Interviewer: How does a nanobody grip a largely helical surface where greasy side chains, aromatic rings and acidic groups lie side by side? That is the problem posed by this site on the BH2997 protein of Halalkalibacterium halodurans.

The target sequence is: MDVSFVRDYINLVDHLSDALLLVDKTYEFIGMSAEEWGRLSSQEKRGYLQTMADDVIYALGAMQKVRVGESIISYEHQAQAIIVNSANDVAHVIRLK

The starting nanobody is: QVQLQESGGGLVQAGGSLRLSCAASGTTLSNKILGWYRQAPGKERELVASIAPFGITVYADSVKGRFTISRDNAKNTVYLQMNSLKPEDTAVYYCAVIINRGFLGPPEVAYWGQGTQVTVSS

The predicted pose of the binder on its target:
């Protein structure tokens, strides 16, 4: 595993974690209640979001779409981007380049 | 020193069930992607099932609906419940800790278990 792959992966996790924080009911992905999630500090939430990002990236290697909370996450090969879609036309785009 | 130890293999009649266990020492499994692979005689080792830390599972098409992967983080153990076994399931089964490459590349295994033989007679 070379250094550029590791750096690219870390950046992807960071960017996806930022997007996952904004997903409505994101805590449902890890089986947490809104109350439990609300009691977490920002640093604690970041730790969970980074692990959630790892899980989503793993799943996208085997599935075309992954549901997190009220959003659908997919990888678009031609754009080389992860797309985080809400039901209401709002999309967050995470480009790999 | 990381060690993965499988148990639960054996000889079973077609249609039967087995439950494989894999206990780890020298590492904590709770934040790792875990998998079961198998290798039949004359074939390459193939992924059977995997489970991510928050419970996303992946199964080979040949076992979907019959096999269930699970984990018990308190016991530092991963399981494979195998139901409706067929002679084609005969193989050595290996527990593995998987390095996540997602869609960026093929998965890589960080640690392999020693393997446990499963033999399904017709």
């Amino acid at each position: 595993m070379d250094v550029s792959f590791v750096r690219d992966y870390i950046n992807l996790v960071d960017h996806l974690s930022d997007a996952l924080l904004l997903v409505d009911k994101t805590y449902e992905f890890i089986g947490m209640s809104a109350e439990e999630w609300g009691r977490l500090s920002s640093q604690e939430k970041r730790g969970y979001l980074q692990t959630m990002a790892d899980d989503v990236i793993y799943a996208l290697g085997a599935m075309q779409k992954v549901r997190v909370g009220e959003s659908i996450i997919s990888y678009e090969h031609q754009a080389q981007a992860i797309i985080v879609n809400s039901a209401n036309d709002v999309a967050h785009v995470i480009r790999l380049k | 020193q990381v060690q993965l130890q499988e148990s639960g293999g054996g000889l079973v009649q077609a249609g039967g069930s087995l439950r494989l266990s894999c206990a780890a020492s020298g590492t904590t499994l709770s934040n790792k992607i875990l998998g079961w692979y198998r290798q039949a005689p004359g074939k390459e080792r193939e992924l059977v099932a995997s489970i991510a830390p928050f419970g996303i599972t992946v199964y080979a098409d040949s076992v979907k609906g019959r096999f269930t992967i699970s984990r018990d983080n308190a016991k530092n153990t991963v399981y494979l419940q195998m139901n409706s076994l067929k002679p084609e399931d005969t193989a050595v089964y290996y527990c593995a800790v998987i390095i996540n490459r997602g869609f960026l590349g093929p998965p890589e295994v960080a640690y392999w278990g020693q393997g446990t033989q499963v033999t399904v007679s017709s």

Designer: It has to cover the nonpolar patches without stranding polar groups that give up water. Every structure and binding effect here is inferred by computation, not observed. Numbering is sequential along each chain, with no antibody scheme. At the start, the binder's CDR2 lies against the target's helices around Asp55, while CDR3 reaches from target Phe5 and Tyr9 to Tyr75 and Ile82 on the strands. Each step modifies the incumbent, the best design so far.

Interviewer: If Phe54→Arg and Phe103→Met go into the binder, is the complex more or less stable?

Designer: Less stable, by prediction. In CDR2, Phe54 nestles among target Phe29, Ile30, Thr51, Met52 and Asp55. In CDR3, Phe103 covers target Leu60, Tyr75, Ile82 and Leu96. The variant has no reliable placement. Putting a charge among mostly nonpolar neighbours could be costly, but the two mutations can't be separated.

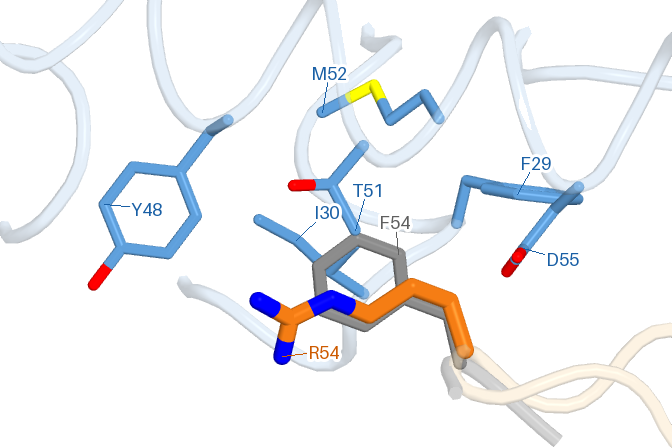
Phe54→Arg near target Phe29, Ile30, Met52 and Asp55, with the old side chain gray, the new one orange and target residues blue. The close-ups each come from a single predicted structure, whose polar contacts are dashed; only those that persist from model to model count as bonds in the text.

Interviewer: Claim: the Leu104→Arg variant binds better than the incumbent. Agree or disagree?

Designer: Disagree; it is predicted to bind worse. Leu104, in CDR3, rests against target Phe5 and Leu96, and with arginine the binding geometry becomes uncertain. Those hydrocarbon partners probably offer a charged group little compensation for losing water.

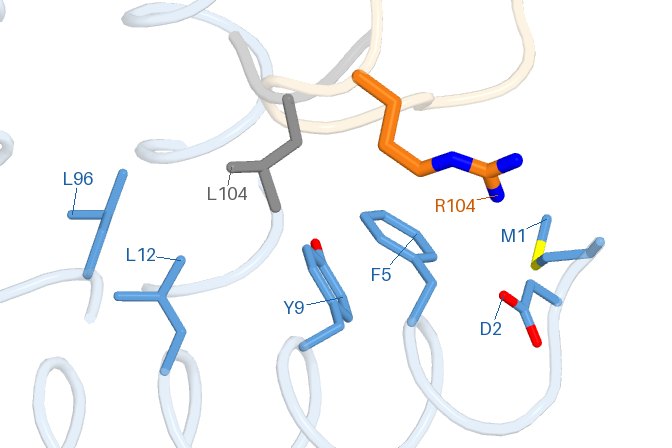
Leu104→Arg with target Phe5, Tyr9, Leu12 and Leu96.

Interviewer: Say what Ser50→Val does to the interaction.

Designer: It loosens the modelled interaction. Ser50, at the beginning of CDR2, touches and hydrogen-bonds to target Tyr58. Valine has no hydroxyl and adds a branch, and the variant finds no convincing fit. Either the missing bond or crowding could explain that.

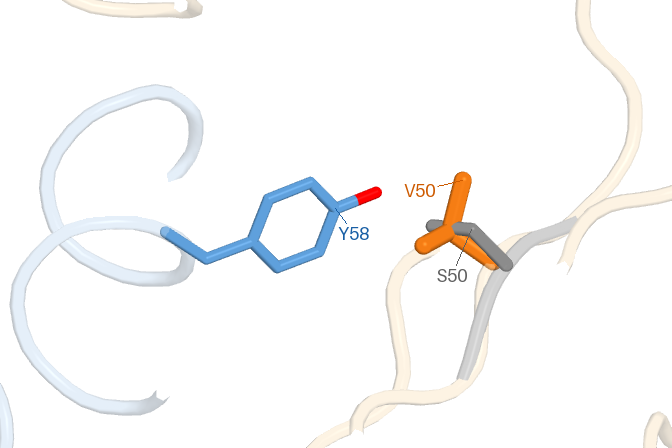
Ser50→Val beside target Tyr58, with the variant laid onto the earlier design's pose.

Interviewer: Would Ala52→Arg bind more weakly than the incumbent, or more strongly?

Designer: More weakly, the prediction says. Ala52 in CDR2 sits against target Asp55, so a salt bridge is imaginable, but no dependable arrangement emerges. I infer that a spot occupied by a methyl group lacks room for so long a side chain.

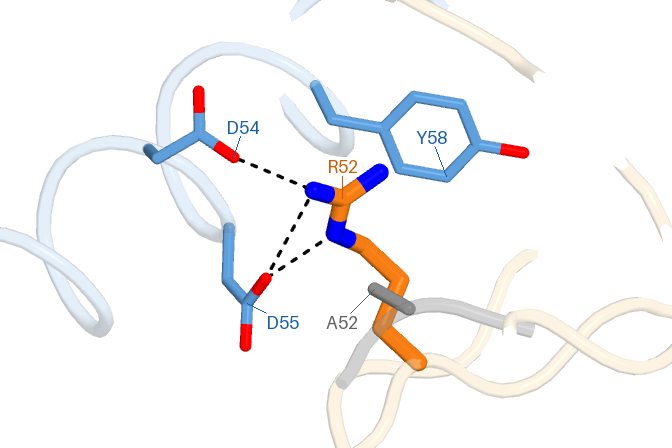
Ala52→Arg with target Asp54, Asp55 and Tyr58.

Interviewer: Would Ile33→Tyr with Phe103→Arg make a stronger or weaker candidate?

Designer: Weaker, as computed. Ile33 in CDR1 leans on target Tyr58, and Phe103 covers the patch around Leu60. The variant's position on the target is unresolved. Tyrosine may crowd the first site, or arginine may suit the second poorly.

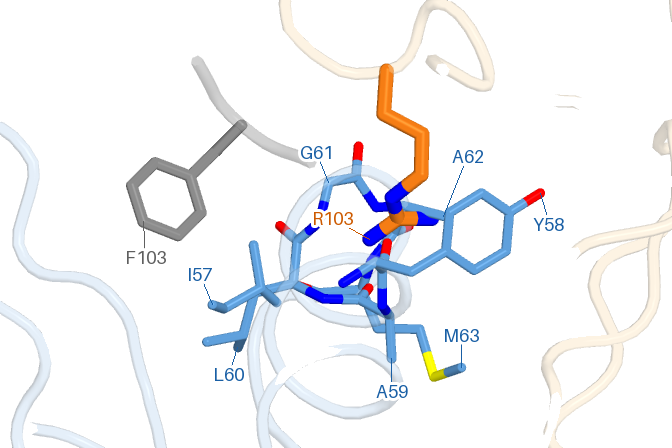
Phe103→Arg near target Ile57, Tyr58, Leu60 and Met63, with the variant laid onto the earlier design's pose.

Interviewer: With Arg101→Lys, does the complex gain or lose stability?

Designer: It is predicted to be about equally stable. This CDR3 residue touches target Phe5 before and after. Both side chains offer a long aliphatic stem and a positive tip, so arginine's particular head group seems dispensable. The starting design remains the incumbent.

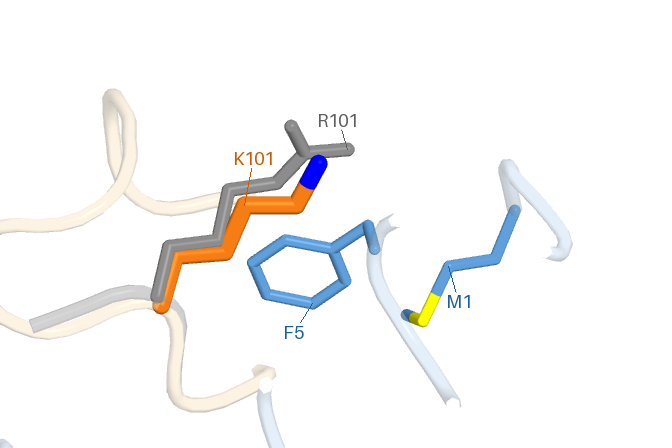
Arg101→Lys with target Met1 and Phe5.

Interviewer: Claim: Phe103→Ile with Gly105→Val beats the incumbent. Do you agree?

Designer: Agreed, it is predicted to bind better, and both mutations carry forward. Ile103 keeps phenylalanine's partners, target Leu60, Tyr75, Ile82 and Leu96. Gly105 has no lasting contact, whereas valine reaches target Phe5, and binder Leu104 trades Phe5 for Tyr75. Binder Pro53 also meets Asp55, and Asn100 settles against Tyr9. CDR3 may cover the nonpolar surface more fully, though neither mutation earns the credit alone.

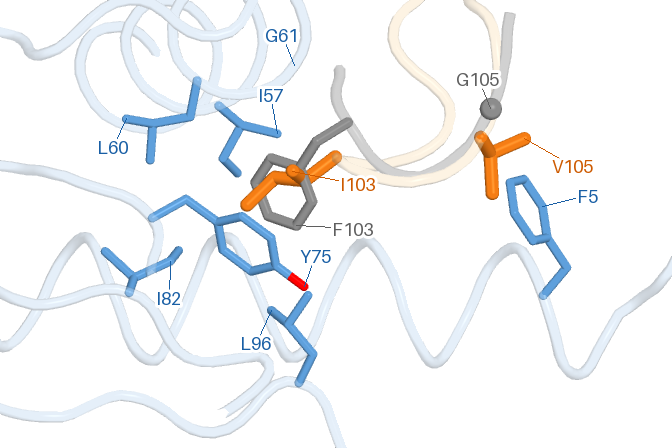
Phe103→Ile and Gly105→Val with target Phe5, Leu60, Tyr75, Ile82 and Leu96.

Interviewer: What does Ala52→Pro do to the interaction?

Designer: It tightens it in the model, giving a new incumbent. Proline still touches target Asp55, and the changes lie elsewhere. Binder Phe54 gains target Tyr48, Ile56 exchanges Asp55 for Met63, and Leu104 reaches Gly61. Proline is compact and restricts the backbone, so it may set this version of CDR2 in a useful shape.

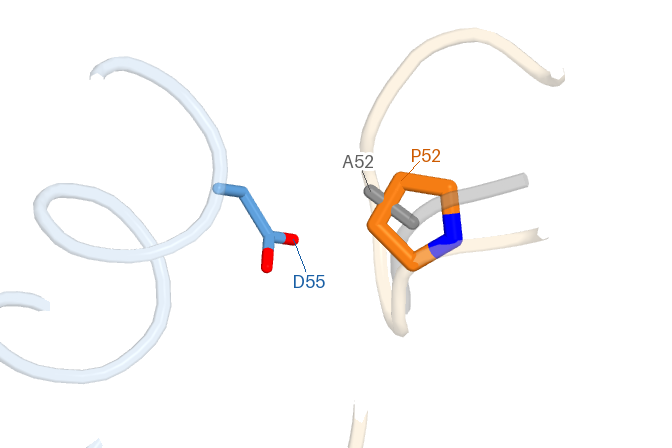
Ala52→Pro beside target Asp55.

Interviewer: Would Asn100→Arg with Ile103→Gly bind more weakly or more strongly?

Designer: Far more weakly, by prediction. Asn100 in CDR3 hydrogen-bonds to target Tyr9 and Asp54 and lies against Tyr58. Ile103 touches target Ile57, Leu60, Tyr75 and Leu96. No trustworthy complex emerges for the variant. Glycine removes a hydrophobic side chain while arginine enlarges a small polar one, and either could hurt.

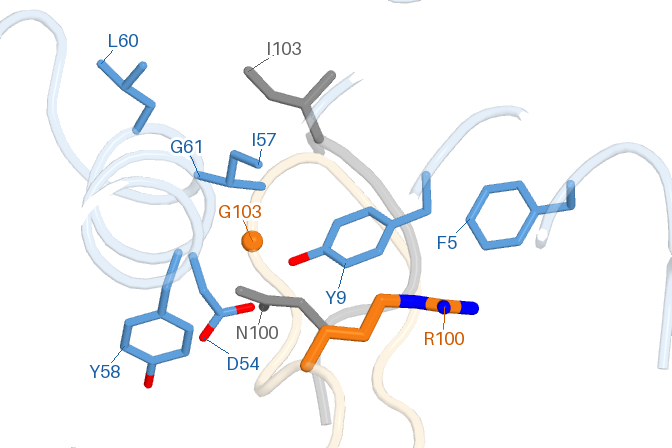
Asn100→Arg and Ile103→Gly with target Tyr9, Asp54, Ile57, Tyr58 and Leu60.

Interviewer: Is Arg101→Leu with Gly102→Met a stronger or weaker candidate?

Designer: Much weaker, computationally. In the incumbent, Arg101 only grazes target Tyr9, and Gly102 brushes Tyr9 and Ile57. The variant can't be placed with confidence, which such light contacts don't explain. Perhaps CDR3 needs glycine's backbone freedom, or the charge beside it.

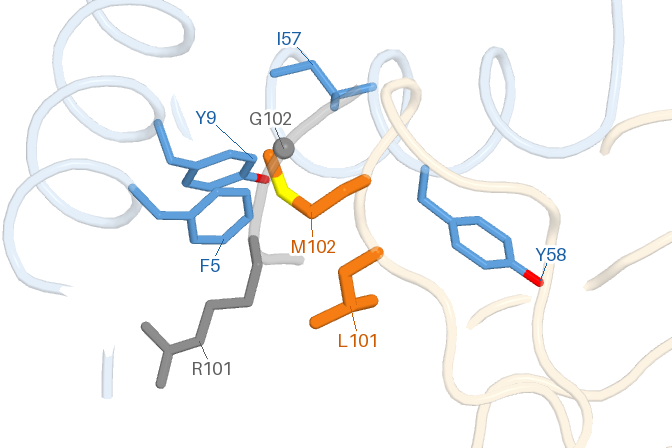
Arg101→Leu and Gly102→Met with target Phe5, Tyr9, Ile57 and Tyr58.

Interviewer: If Asn31→Met goes in, is the complex more or less stable?

Designer: About equally stable in the prediction, so the incumbent stays. Asn31 in CDR1 has no persistent partner. Methionine reaches target Thr51, but binder Asn100 loses a hydrogen bond to Asp54. The changes may offset each other, or both may be minor.

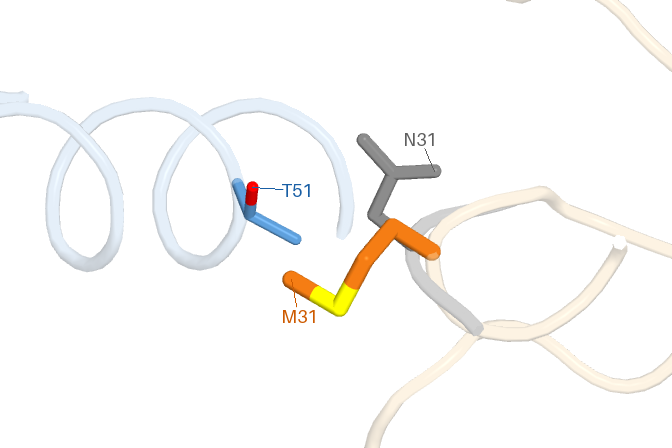
Asn31→Met beside target Thr51.

Interviewer: Claim: Phe54→Leu is the better binder. Agree or disagree?

Designer: Disagree; its predicted binding is far worse. Phe54 contacts target Phe29, Ile30, Tyr48 and Thr51, while its backbone hydrogen-bonds to Asp55. With leucine, the model no longer settles on a binding mode. Hydrophobicity alone seems insufficient, and the site probably needs the broad, flat ring.

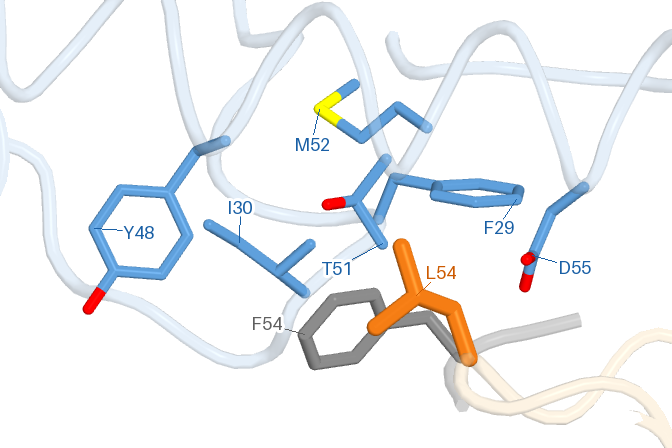
Phe54→Leu with target Phe29, Ile30, Tyr48, Thr51 and Asp55.

Interviewer: Say what Asn31→Tyr and Pro53→Ser do to the interaction.

Designer: They tighten the computed interaction, and both join the incumbent. Tyr31 reaches target Thr51, which asparagine does not. In CDR2, Pro53 merely touches Thr51 and Asp55, whereas serine hydrogen-bonds to Asp55 through both side chain and backbone. Binder Pro52 gains Tyr58, though Phe54 loses Tyr48 and Asn100 loses a bond to Asp54. Serine supplies a hydroxyl and a backbone NH that proline lacks, which should suit an aspartate, but its share of the gain isn't isolated.

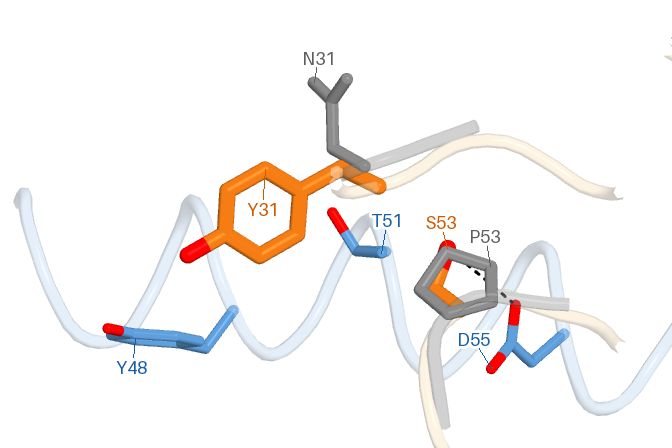
Pro53→Ser and Asn31→Tyr with target Tyr48, Thr51 and Asp55.

Interviewer: Would Pro52→His with Arg101→Ile bind more weakly or more strongly than that incumbent?

Designer: Far more weakly, according to the model. Pro52 fits against target Asp55 and Tyr58, and Arg101 touches Phe5. The variant's docking is uncertain. Histidine may be too bulky at 52, as arginine seems to be, but the loss of the long, charged side chain at 101 could also matter.

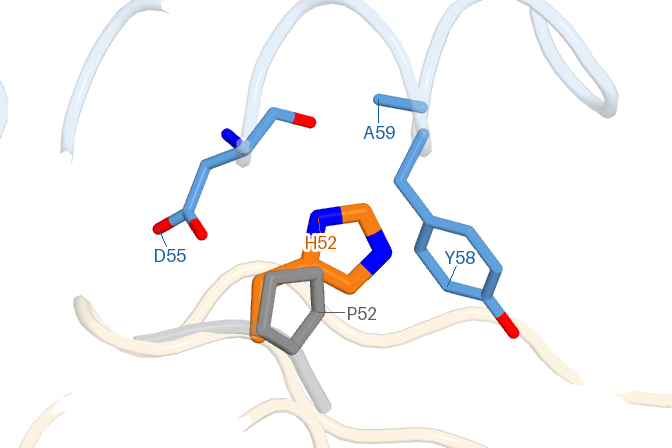
Pro52→His with target Asp55, Tyr58 and Ala59.

Interviewer: Does Asn100→Gln with Ile103→Phe make a stronger or weaker candidate?

Designer: Neither; it is predicted to be equivalent, and isn't kept. Glutamine retains asparagine's partners and adds hydrogen bonds to target Asp54 and the Tyr58 backbone, plus contact with Ile57. Phe103 covers the same residues as isoleucine, while binder Pro107 loses Tyr58. Extra hydrogen bonds need not pay, perhaps because they replace bonds to water.

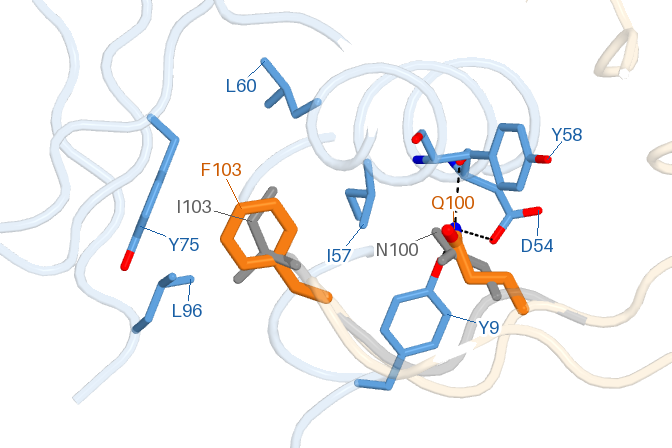
Asn100→Gln and Ile103→Phe with target Tyr9, Asp54, Tyr58, Leu60 and Tyr75.

Interviewer: With Phe54→His, is the complex more or less stable?

Designer: Much less stable, as modelled. Histidine keeps the backbone bond to target Asp55 and still touches Ile30 and Thr51, but loses Phe29 and Met52. A smaller, more polar ring apparently fills this site poorly. Together with leucine, that suggests both size and nonpolar character matter.

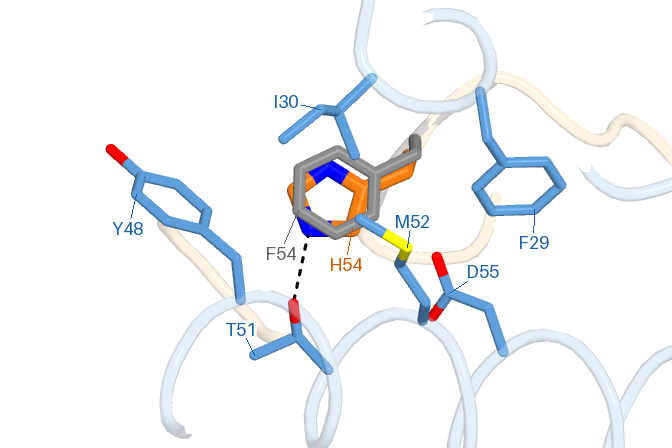
Phe54→His with target Phe29, Ile30, Thr51, Met52 and Asp55.

Interviewer: Claim: Pro52→Ala with Asn100→Ser binds better than the incumbent. Do you agree?

Designer: Agreed, predicted binding improves, and this becomes the incumbent. Ala52 keeps target Asp55 but gives up Tyr58. Ser100 preserves the hydrogen bond to Tyr9 and the contacts with Tyr9 and Tyr58, dropping the bond to the Asp54 backbone. Binder Phe54 regains Tyr48. The contacts don't clearly explain the gain. Smaller residues may let the loops settle, and proline's earlier benefit may depend on its neighbour at 53, which is now serine.

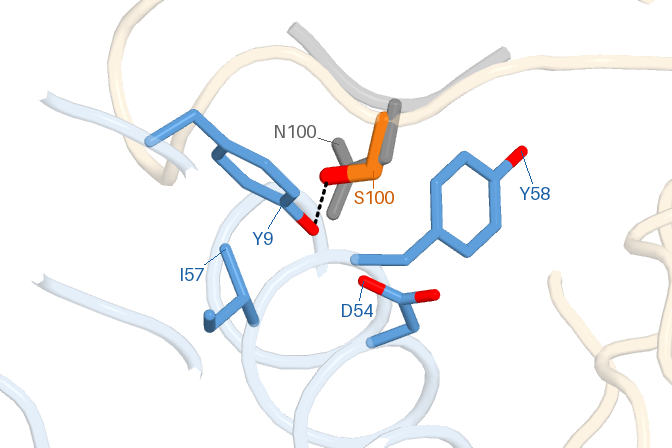
Asn100→Ser with target Tyr9, Asp54, Ile57 and Tyr58.

Interviewer: What do Ser53→Pro and Ser100→Gln do to the interaction?

Designer: They loosen it greatly in the prediction. Ser53 hydrogen-bonds to target Asp55 and Ser100 to Tyr9, and the variant has no well-defined placement. Proline can't donate those bonds to Asp55, and glutamine needs more room. Yet each is accommodated in earlier designs, so the combination and its surroundings probably matter.

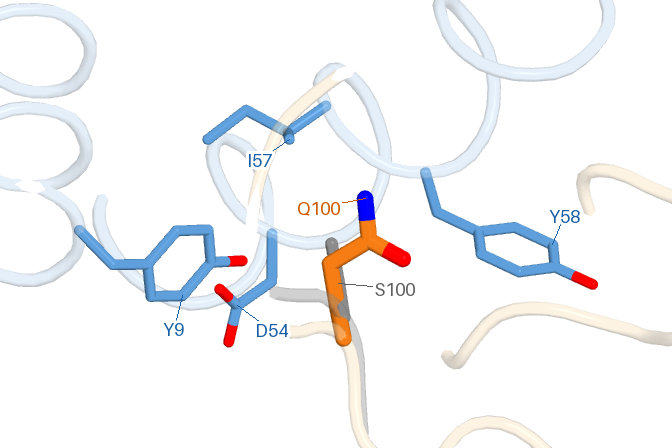
Ser100→Gln with target Tyr9, Asp54, Ile57 and Tyr58.

Interviewer: Which design comes out best overall?

Designer: The one carrying Asn31→Tyr, Pro53→Ser, Asn100→Ser, Phe103→Ile and Gly105→Val, with alanine restored at 52. It is predicted to bind far better than the start, with a confidently modelled interface.

Its sequence is: QVQLQESGGGLVQAGGSLRLSCAASGTTLSYKILGWYRQAPGKERELVASIASFGITVYADSVKGRFTISRDNAKNTVYLQMNSLKPEDTAVYYCAVIISRGILVPPEVAYWGQGTQVTVSS

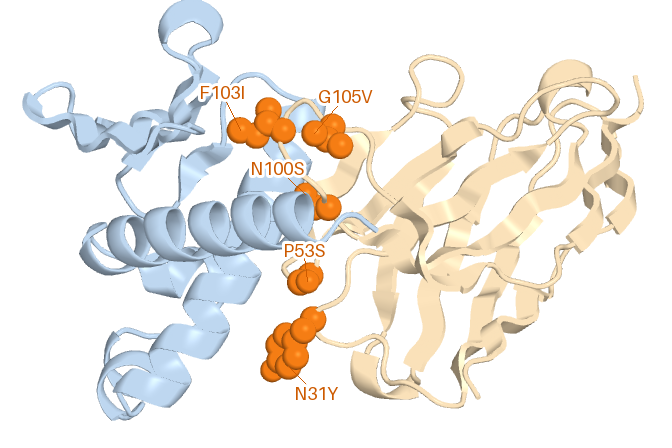
The whole final complex, with the target pale blue, the binder pale orange and side chains that differ from the start as orange spheres.

Interviewer: So what does this target want from a binder?

Designer: The predictions favor phenylalanine at binder position 54, set among target Phe29, Ile30, Tyr48, Thr51 and Met52. Around it, they favor a compact alanine or proline at 52, Ser50 bonding to target Tyr58, and Ser53 bonding to Asp55. Ser53 and Tyr31, which lies against target Tyr48 and Thr51, are supported only as a pair. Binder Ile33, Ile56 and Val58 add nonpolar contact, though none is varied alone.

In CDR3, they favor a polar residue at 100 that bonds to target Tyr9, with serine in the best design, and arginine or lysine at 101. Hydrophobic side chains at 103 to 105 cover target Leu60, Tyr75, Ile82 and Phe5.

The predictions argue against leucine or histidine at 54, valine at 50, and arginine at 52 or 104. Paired mutations also counsel caution about replacing Gly102 or putting glycine or a charge at 103. They favor matching each side chain's shape and polarity to its patch over simply adding contacts.